# Editing a nanobody against a glycerol dehydratase reactivase subunit

The target is a glycerol dehydratase reactivase beta/small subunit family protein from Clostridiaceae.

Target sequence: MKTKRPVIKVFVTKTSEAFLKEVLAGIEEEGVLYEVESCEYGSAKDLATIAAAESLLETGIGIDKEFACITICKLPKNSALQSYSCLDNAQLRLAGSNAARIIKGLPLKY

Starting nanobody, numbered sequentially along its chain: QVQLAESGGGLVQPGGSLRLSCSASGGDSRALWNGWYRQAPGKQRELVASIPFIRRGRTNYADSVKGRFTISRDNVEKRVYLEMNNLKPEDTAVYYCNAIFSGDQYWGQGTQVTVSS

Modelled complex:
């Protein structure tokens, strides 16, 4: 019998996997667990939204060629979105660390 | 604008079965992801099952329904189903269809499922 773990879900398009390393490092430095899924298509916003819907932590990250997006989905309707540019490794690091800090109730970094 | 409609709810005895159906009207194309949620009186709405279309074979189920419920999609009729077997009183809730299309998330109005002796 398999039970689901409370993790941040990270969905990434196959063509954008190069951006994962920095995002995951951001999550890891904050000490939160994650699971990664590779997707065939989807915008960062849409992927983050789906990831949050499937996450027990209600937090998802979506990554496409341009952005890493965080979505927090607290039902019935509460959803918040933040976007970070893939052009900048510091932004990618912030996407990961801030997703984790939201979980921990800590202030976001800049 | 997309509208979702659920059907198939009702009253059933413990151990019984129901099949919920969700249809989408308006808008274009198929969803990127479909989900079924439920909400029992006094409880938070919870994800029961989901089926994504952004990748293959990744249906997801709440632990409380694994092995009893099955989500599926009929691409010809553009309907999403939730087959519910071996129903228990704890499954009593309003069940909501949810879909994510590019850019937006949509909800149905819900269908009542009551499992009672």
């Amino acid at each position: 019998m398999k039970t689901k773990r409370p993790v941040i879900k990270v969905f990434v398009t196959k063509t954008s996997e190069a951006f994962l390393k920095e995002v995951l490092a951001g999550i890891e430095e904050e000490g939160v667990l994650y699971e990664v899924e590779s997707c065939e298509y989807g915008s960062a916003k849409d992927l983050a939204t789906i990831a949050a819907a499937e996450s027990l932590l209600e937090t998802g990250i979506g990554i496409d060629k341009e952005f890493a997006c965080i979505t927090i989905c607290k039902l019935p309707k509460n959803s918040a979105l933040q976007s970070y540019s893939c052009l900048d490794n510091a932004q990618l690091r912030l996407a990961g660390s801030n997703a984790a800090r939201i979980i921990k109730g800590l202030p976001l970094k800049y | 604008q997309v509208q979702l409609a659920e059907s198939g709810g009702g009253l059933v005895q413990p151990g019984g079965s129901l099949r919920l159906s969700c249809s989408a009207s308006g808008g274009d194309s198929r969803a990127l992801w479909n989900g079924w949620y439920r909400q029992a009186p006094g409880k938070q709405r919870e994800l029961v099952a989901s089926i994504p279309f952004i990748r293959r074979g990744r249906t997801n189920y709440a632990d409380s329904v694994k092995g009893r419920f099955t989500i599926s999609r009929d691409n010809v009729e553009k309907r999403v189903y939730l087959e519910m077997n071996n129903l228990k009183p704890e499954d009593t809730a309003v069940y909501y269809c949810n879909a994510i299309f590019s850019g937006d998330q949509y909800w149905g109005q819900g269908t009542q499922v009551t499992v009672s002796s």

Every structure and outcome here is a computed prediction, and none has been confirmed by experiment.

Candidate 1. What does I54V+S102D do? The binder's I54, in CDR2, packs against target F11, C39, Y41 and I50 and shares a backbone hydrogen bond with E40. Its S102, in CDR3, hydrogen-bonds to target D46. Prediction: a large loss, with no reliable binding pose. An aspartate beside D46 may be repelled, though the two edits are not tested separately.

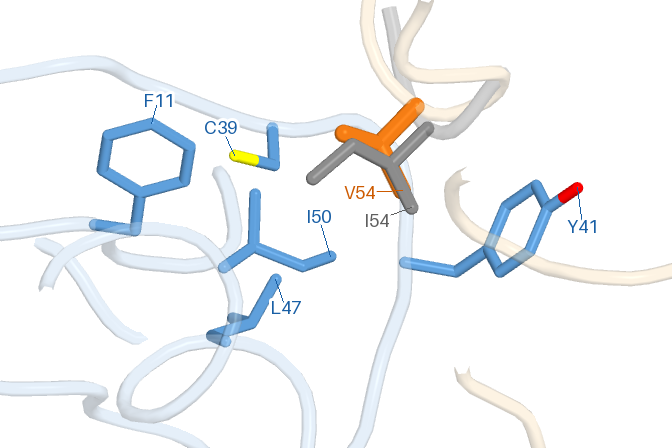
I54V near target F11, C39, Y41, L47 and I50, with the old side chain gray, the new one orange and the target's residues blue. Each close-up shows one of several predicted models, with close polar atoms joined by dashes; the description keeps to bonds found in a majority of the models.

Candidate 2. How does I100P+F101Y fare in CDR3? I100 rests on target T49 and I50, while F101 only grazes target D46. Prediction: it ranks far lower, and the model cannot place it confidently. Proline may both remove hydrophobic packing and distort the base of the loop.

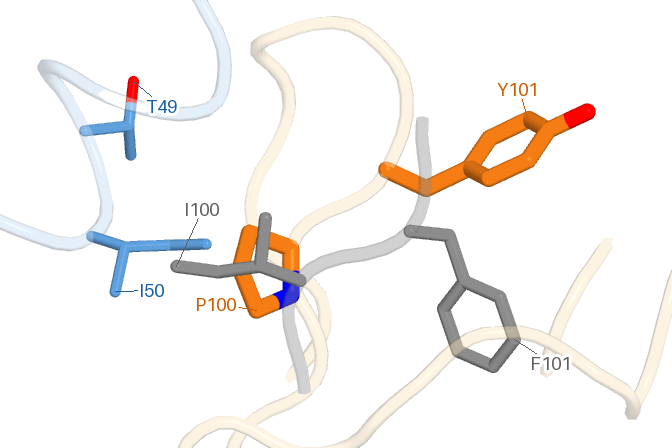
I100P+F101Y overlaid on the earlier pose, with target T49 and I50.

Candidate 3. What about R30S+Q105G? R30, in CDR1, has no stable target contact, and Q105, in CDR3, just brushes target T49. Prediction: a much poorer binder, lacking a dependable pose. The contacts do not explain this result.

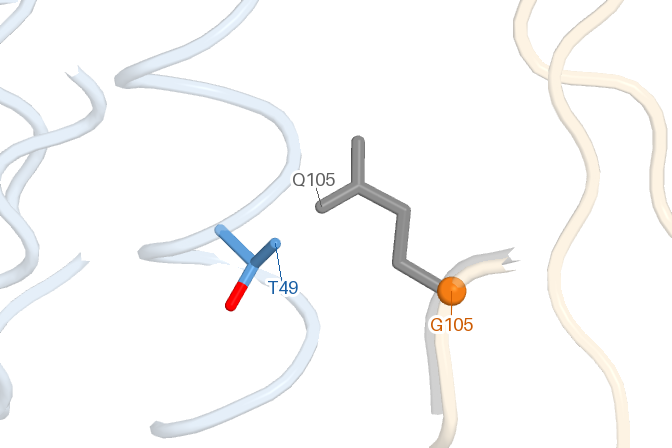
Q105G overlaid on the earlier pose, beside target T49.

Candidate 4. How does CDR3 respond to I100S+G103D? I100 covers target T49 and I50, and the G103 backbone hydrogen-bonds to target D46. Prediction: binding weakens sharply, and no clear pose emerges. Serine offers little hydrophobic surface and aspartate brings negative charge toward D46, so either could be responsible.

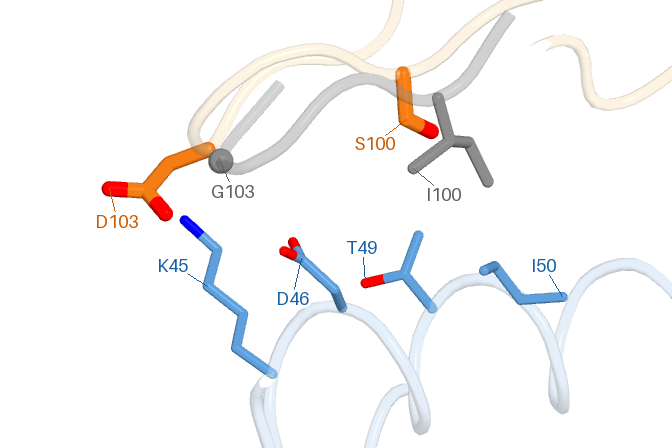
I100S+G103D overlaid on the earlier pose, with target K45, D46, T49 and I50.

Candidate 5. What happens with L32N+I54W? L32, in CDR1, lies against target Y41 and D46, while I54 sits among target F11, C39, Y41 and I50. Prediction: a large loss that leaves the pose uncertain. Asparagine probably packs less well than leucine, and tryptophan may crowd the hydrophobic pocket.

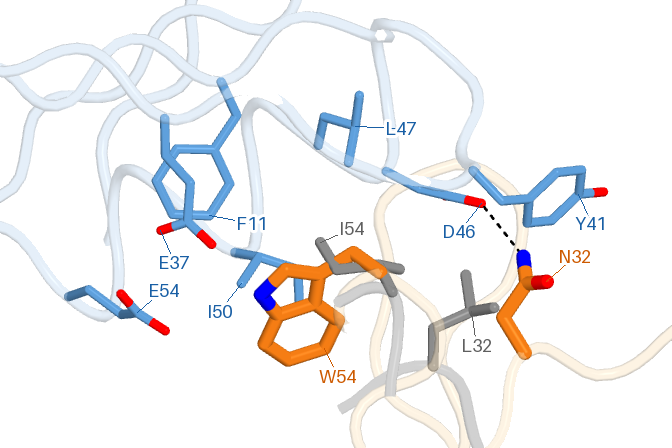
L32N+I54W with target F11, Y41, D46, L47, I50 and E54.

Candidate 6. What does F53L+I54V do to CDR2? F53 makes a backbone hydrogen bond to target Y41, and I54 occupies the pocket beside it. Prediction: a gain, making this the running best. L53 only skims Y41. V54 keeps the backbone bond to target E40 and exchanges F11 for L47 among its packing partners, while binder R56 settles against E40. The smaller pair may seat the loop better. Valine is evidently acceptable here, which casts suspicion on S102D in candidate 1.

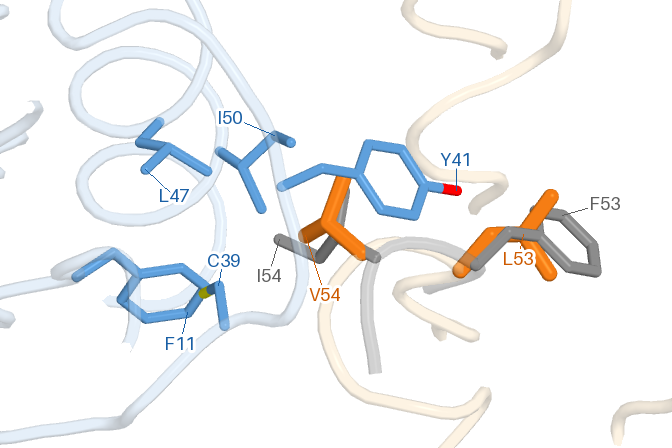
F53L+I54V with target F11, C39, Y41, L47 and I50.

Candidate 7. Where does R30F+I100W land? In the running best, R30 packs against and hydrogen-bonds to target Y41, and I100 still covers target T49 and I50. Prediction: far lower in rank, without a trustworthy pose. Tryptophan is hydrophobic but may be too bulky for this spot on the target's helix, and R30F could contribute too.

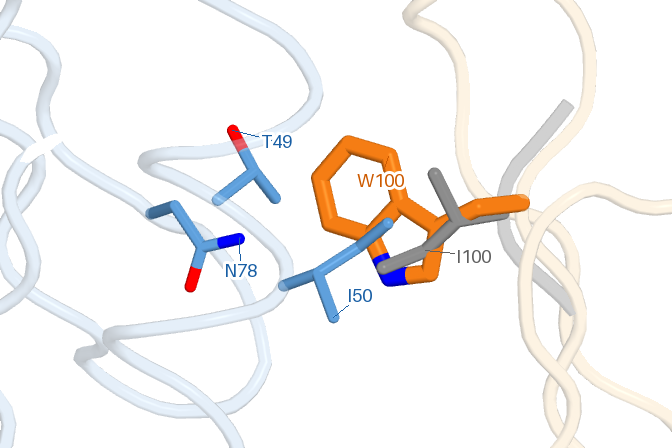
I100W overlaid on the earlier pose, with target T49, I50 and N78.

Candidate 8. How about R30E+P52N? R30 leans on target Y41, and P52, in CDR2, hardly reaches target E54. Prediction: tighter binding, and both edits join the running best. E30 has no lasting target contact, but N52 hydrogen-bonds to E54, which loses its bonds to binder S50 and R55. R55 now packs on target F11 and C39. Replacing proline may let CDR2 adjust, although neither edit can be credited alone.

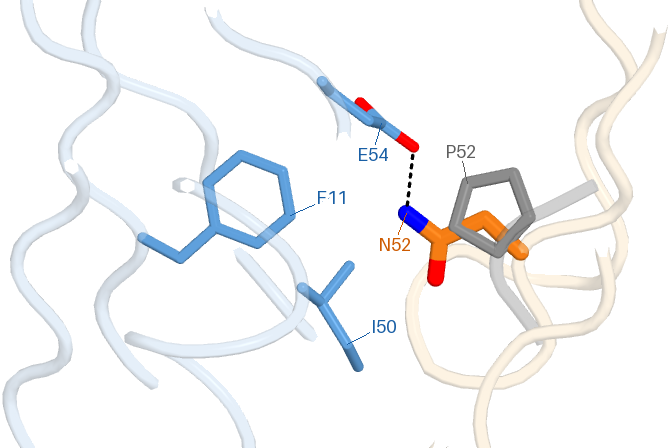
P52N with target F11, I50 and E54.

Candidate 9. What follows from R56P+G103P? R56, in CDR2, packs and forms a salt bridge with target E40, close to the like-charged K14. The G103 backbone hydrogen-bonds to target D46 and T49. Prediction: a steep loss, with no convincing pose. Proline has neither a charge nor a backbone NH, so it plausibly disrupts both sites.

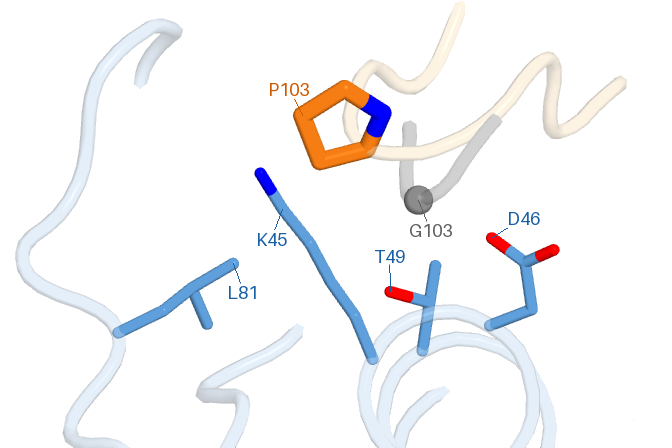
G103P with target K45, D46, T49 and L81.

Candidate 10. What is the effect of S50I+S102R? S50, in CDR2, lightly touches target E54, and S102 makes a backbone hydrogen bond to target D46. Prediction: essentially no change, so the running best stays. The new isoleucine packs against E54, while R102 barely meets D46 despite their opposite charges. The small contact changes may offset each other.

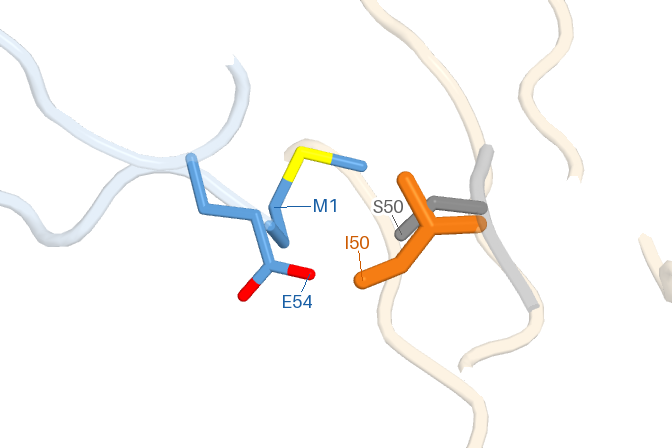
S50I with target M1 and E54.

Candidate 11. And R58A+S102R? R58, in CDR2, now only grazes target E37, while S102 holds target D46 through its backbone. Prediction: it ranks about level and is not carried forward. A58 has no regular target contact, and R102 keeps the backbone bond. Neither side chain seems to contribute much to this pose.

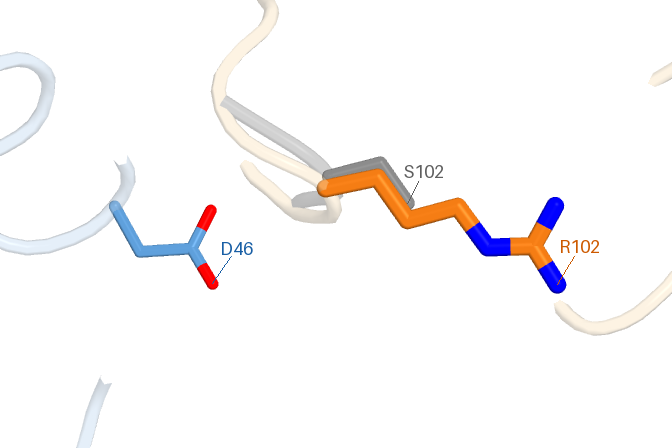
S102R beside target D46.

Candidate 12. What comes of N52I+G103S? N52 hydrogen-bonds to target E54, and G103 uses its backbone to bond with target D46 and T49. Prediction: a better binder, which becomes the running best. I52 packs against E54, whose hydrogen bonds now come from binder S50 and N60. S103 packs on target K45 and bonds to both the backbone and side chain of D46. A small hydroxyl likely suits that acidic site, though the gain belongs to the pair.

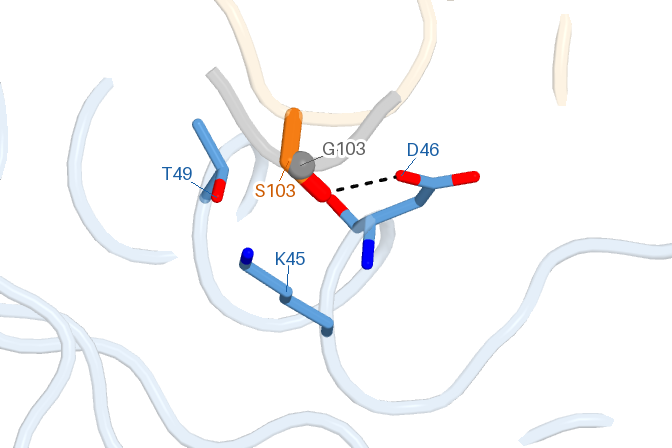
G103S with target K45, D46 and T49.

Candidate 13. How does L53Y+I100H compare? L53 has only glancing contact with target Y41, whereas I100 packs on target T49 and I50. Prediction: much weaker binding and no settled pose. Histidine's polar ring may be a poor substitute for isoleucine, but the tyrosine could share the blame.

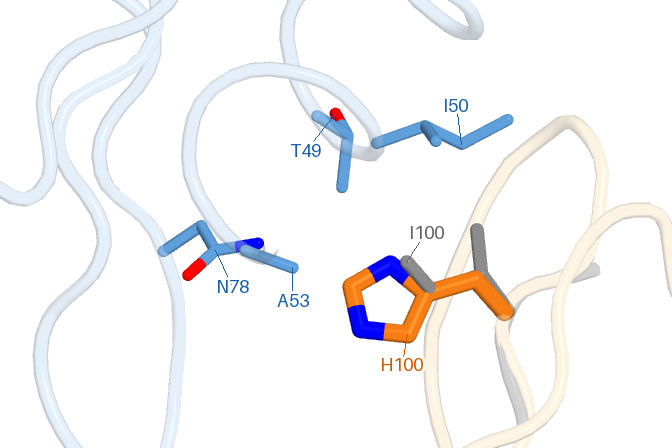
I100H overlaid on the earlier pose, with target T49, I50, A53 and N78.

Candidate 14. What does V54W+Q105I bring? V54 nestles among target C39, Y41, L47 and I50 and bonds to the E40 backbone. Q105 skims target A53 and N78. Prediction: a large loss. W54 adds contact with target F11, and I105 packs on target T49 and N78, but the backbone bond and binder R56's packing on E40 disappear. The large ring probably pushes CDR2 out of position, so extra contacts need not mean a better fit.

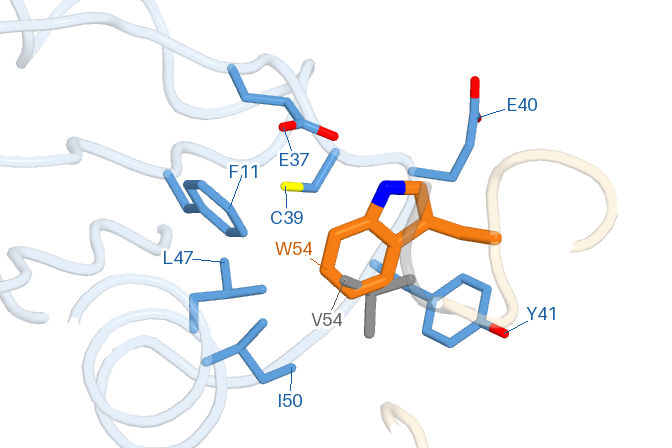
V54W with target F11, C39, E40, Y41, L47 and I50.

Candidate 15. How does W33L+R56Y turn out? W33, in CDR1, packs on target I50 and A53 and hydrogen-bonds to E54. R56 pairs with target E40. Prediction: it ranks far below the running best, with no credible pose. Leucine cannot supply tryptophan's hydrogen bond and tyrosine cannot form the salt bridge, so both are plausible causes.

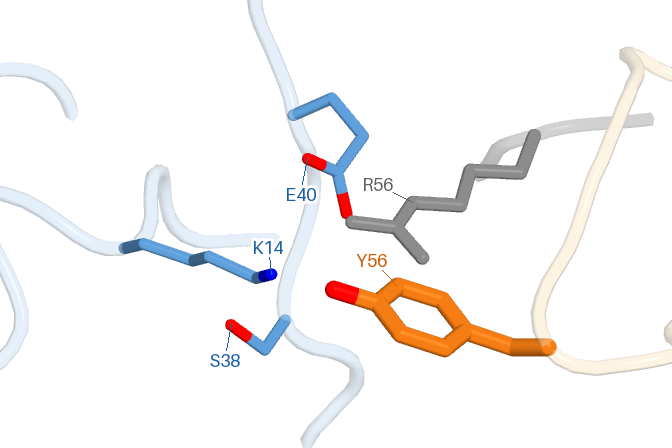
R56Y overlaid on the earlier pose, with target K14, S38 and E40.

Candidate 16. What about V54F+S103E? V54 fills the hydrophobic pocket next to target E40, and S103 hydrogen-bonds to target D46. Prediction: a far poorer binder. F54 touches target C39 and Y41 but loses L47, I50 and the E40 backbone bond. E103 retains packing on target K45 and its backbone bond to D46, but not serine's other bonds. Excess bulk and charge repulsion may both play a part.

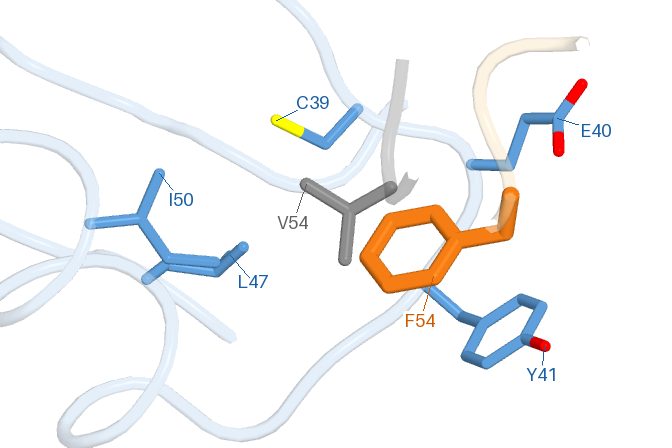
V54F with target C39, E40, Y41, L47 and I50.

Candidate 17. What does L32Y+L53Y do? L32 packs on target Y41 and D46, and L53 just reaches Y41. Prediction: binding weakens greatly, and the nanobody adopts a different pose. Y32 now packs on target V32, L57 and I103 and hydrogen-bonds to the L33 backbone, while Y53 makes no consistent contact. The rings may not fit around Y41 in the earlier arrangement.

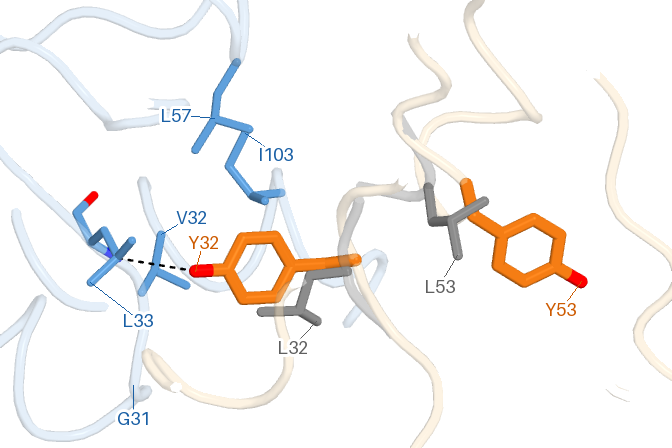
L32Y+L53Y with the two designs superimposed, showing target G31, V32, L33, L57 and I103.

The overall best is candidate 12, which carries R30E+P52I+F53L+I54V+G103S relative to the start. It is predicted to bind far more tightly than the starting nanobody, with a confidently modelled interface.

Final sequence: QVQLAESGGGLVQPGGSLRLSCSASGGDSEALWNGWYRQAPGKQRELVASIILVRRGRTNYADSVKGRFTISRDNVEKRVYLEMNNLKPEDTAVYYCNAIFSSDQYWGQGTQVTVSS

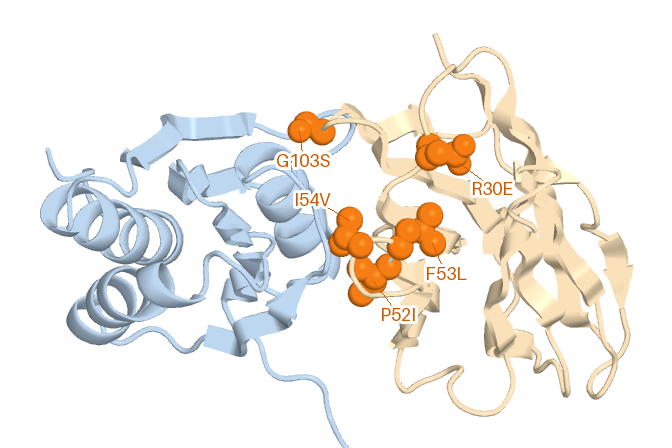
The whole final complex, with the target pale blue, the binder pale orange and side chains that differ from the start as orange spheres.

What does this target want? The predictions favor a compact, branched hydrophobic residue at binder position 54, fitting among target C39, Y41, L47 and I50 while preserving the backbone bond to E40. They also favor keeping binder L32 against target Y41, W33 against I50 and A53, and I100 against T49 and I50. Framework R45 and W107 pack on target L75, though neither was edited.

Around that core, the modelled interface meets the target's acids with positive charges and hydrogen-bond donors. Binder R55 and R56 pair with target E37 and E40, binder W33, S50 and N60 bond to E54, and a small, polar S103 holds D46. Binder positions 58 and 102 appear more forgiving.

The predictions disfavor aromatic rings at binder position 54, tyrosine at 53, acids at 102 or 103, proline at the loop contacts and every replacement tried for I100. Because all edits came in pairs, these are recurring patterns rather than isolated effects.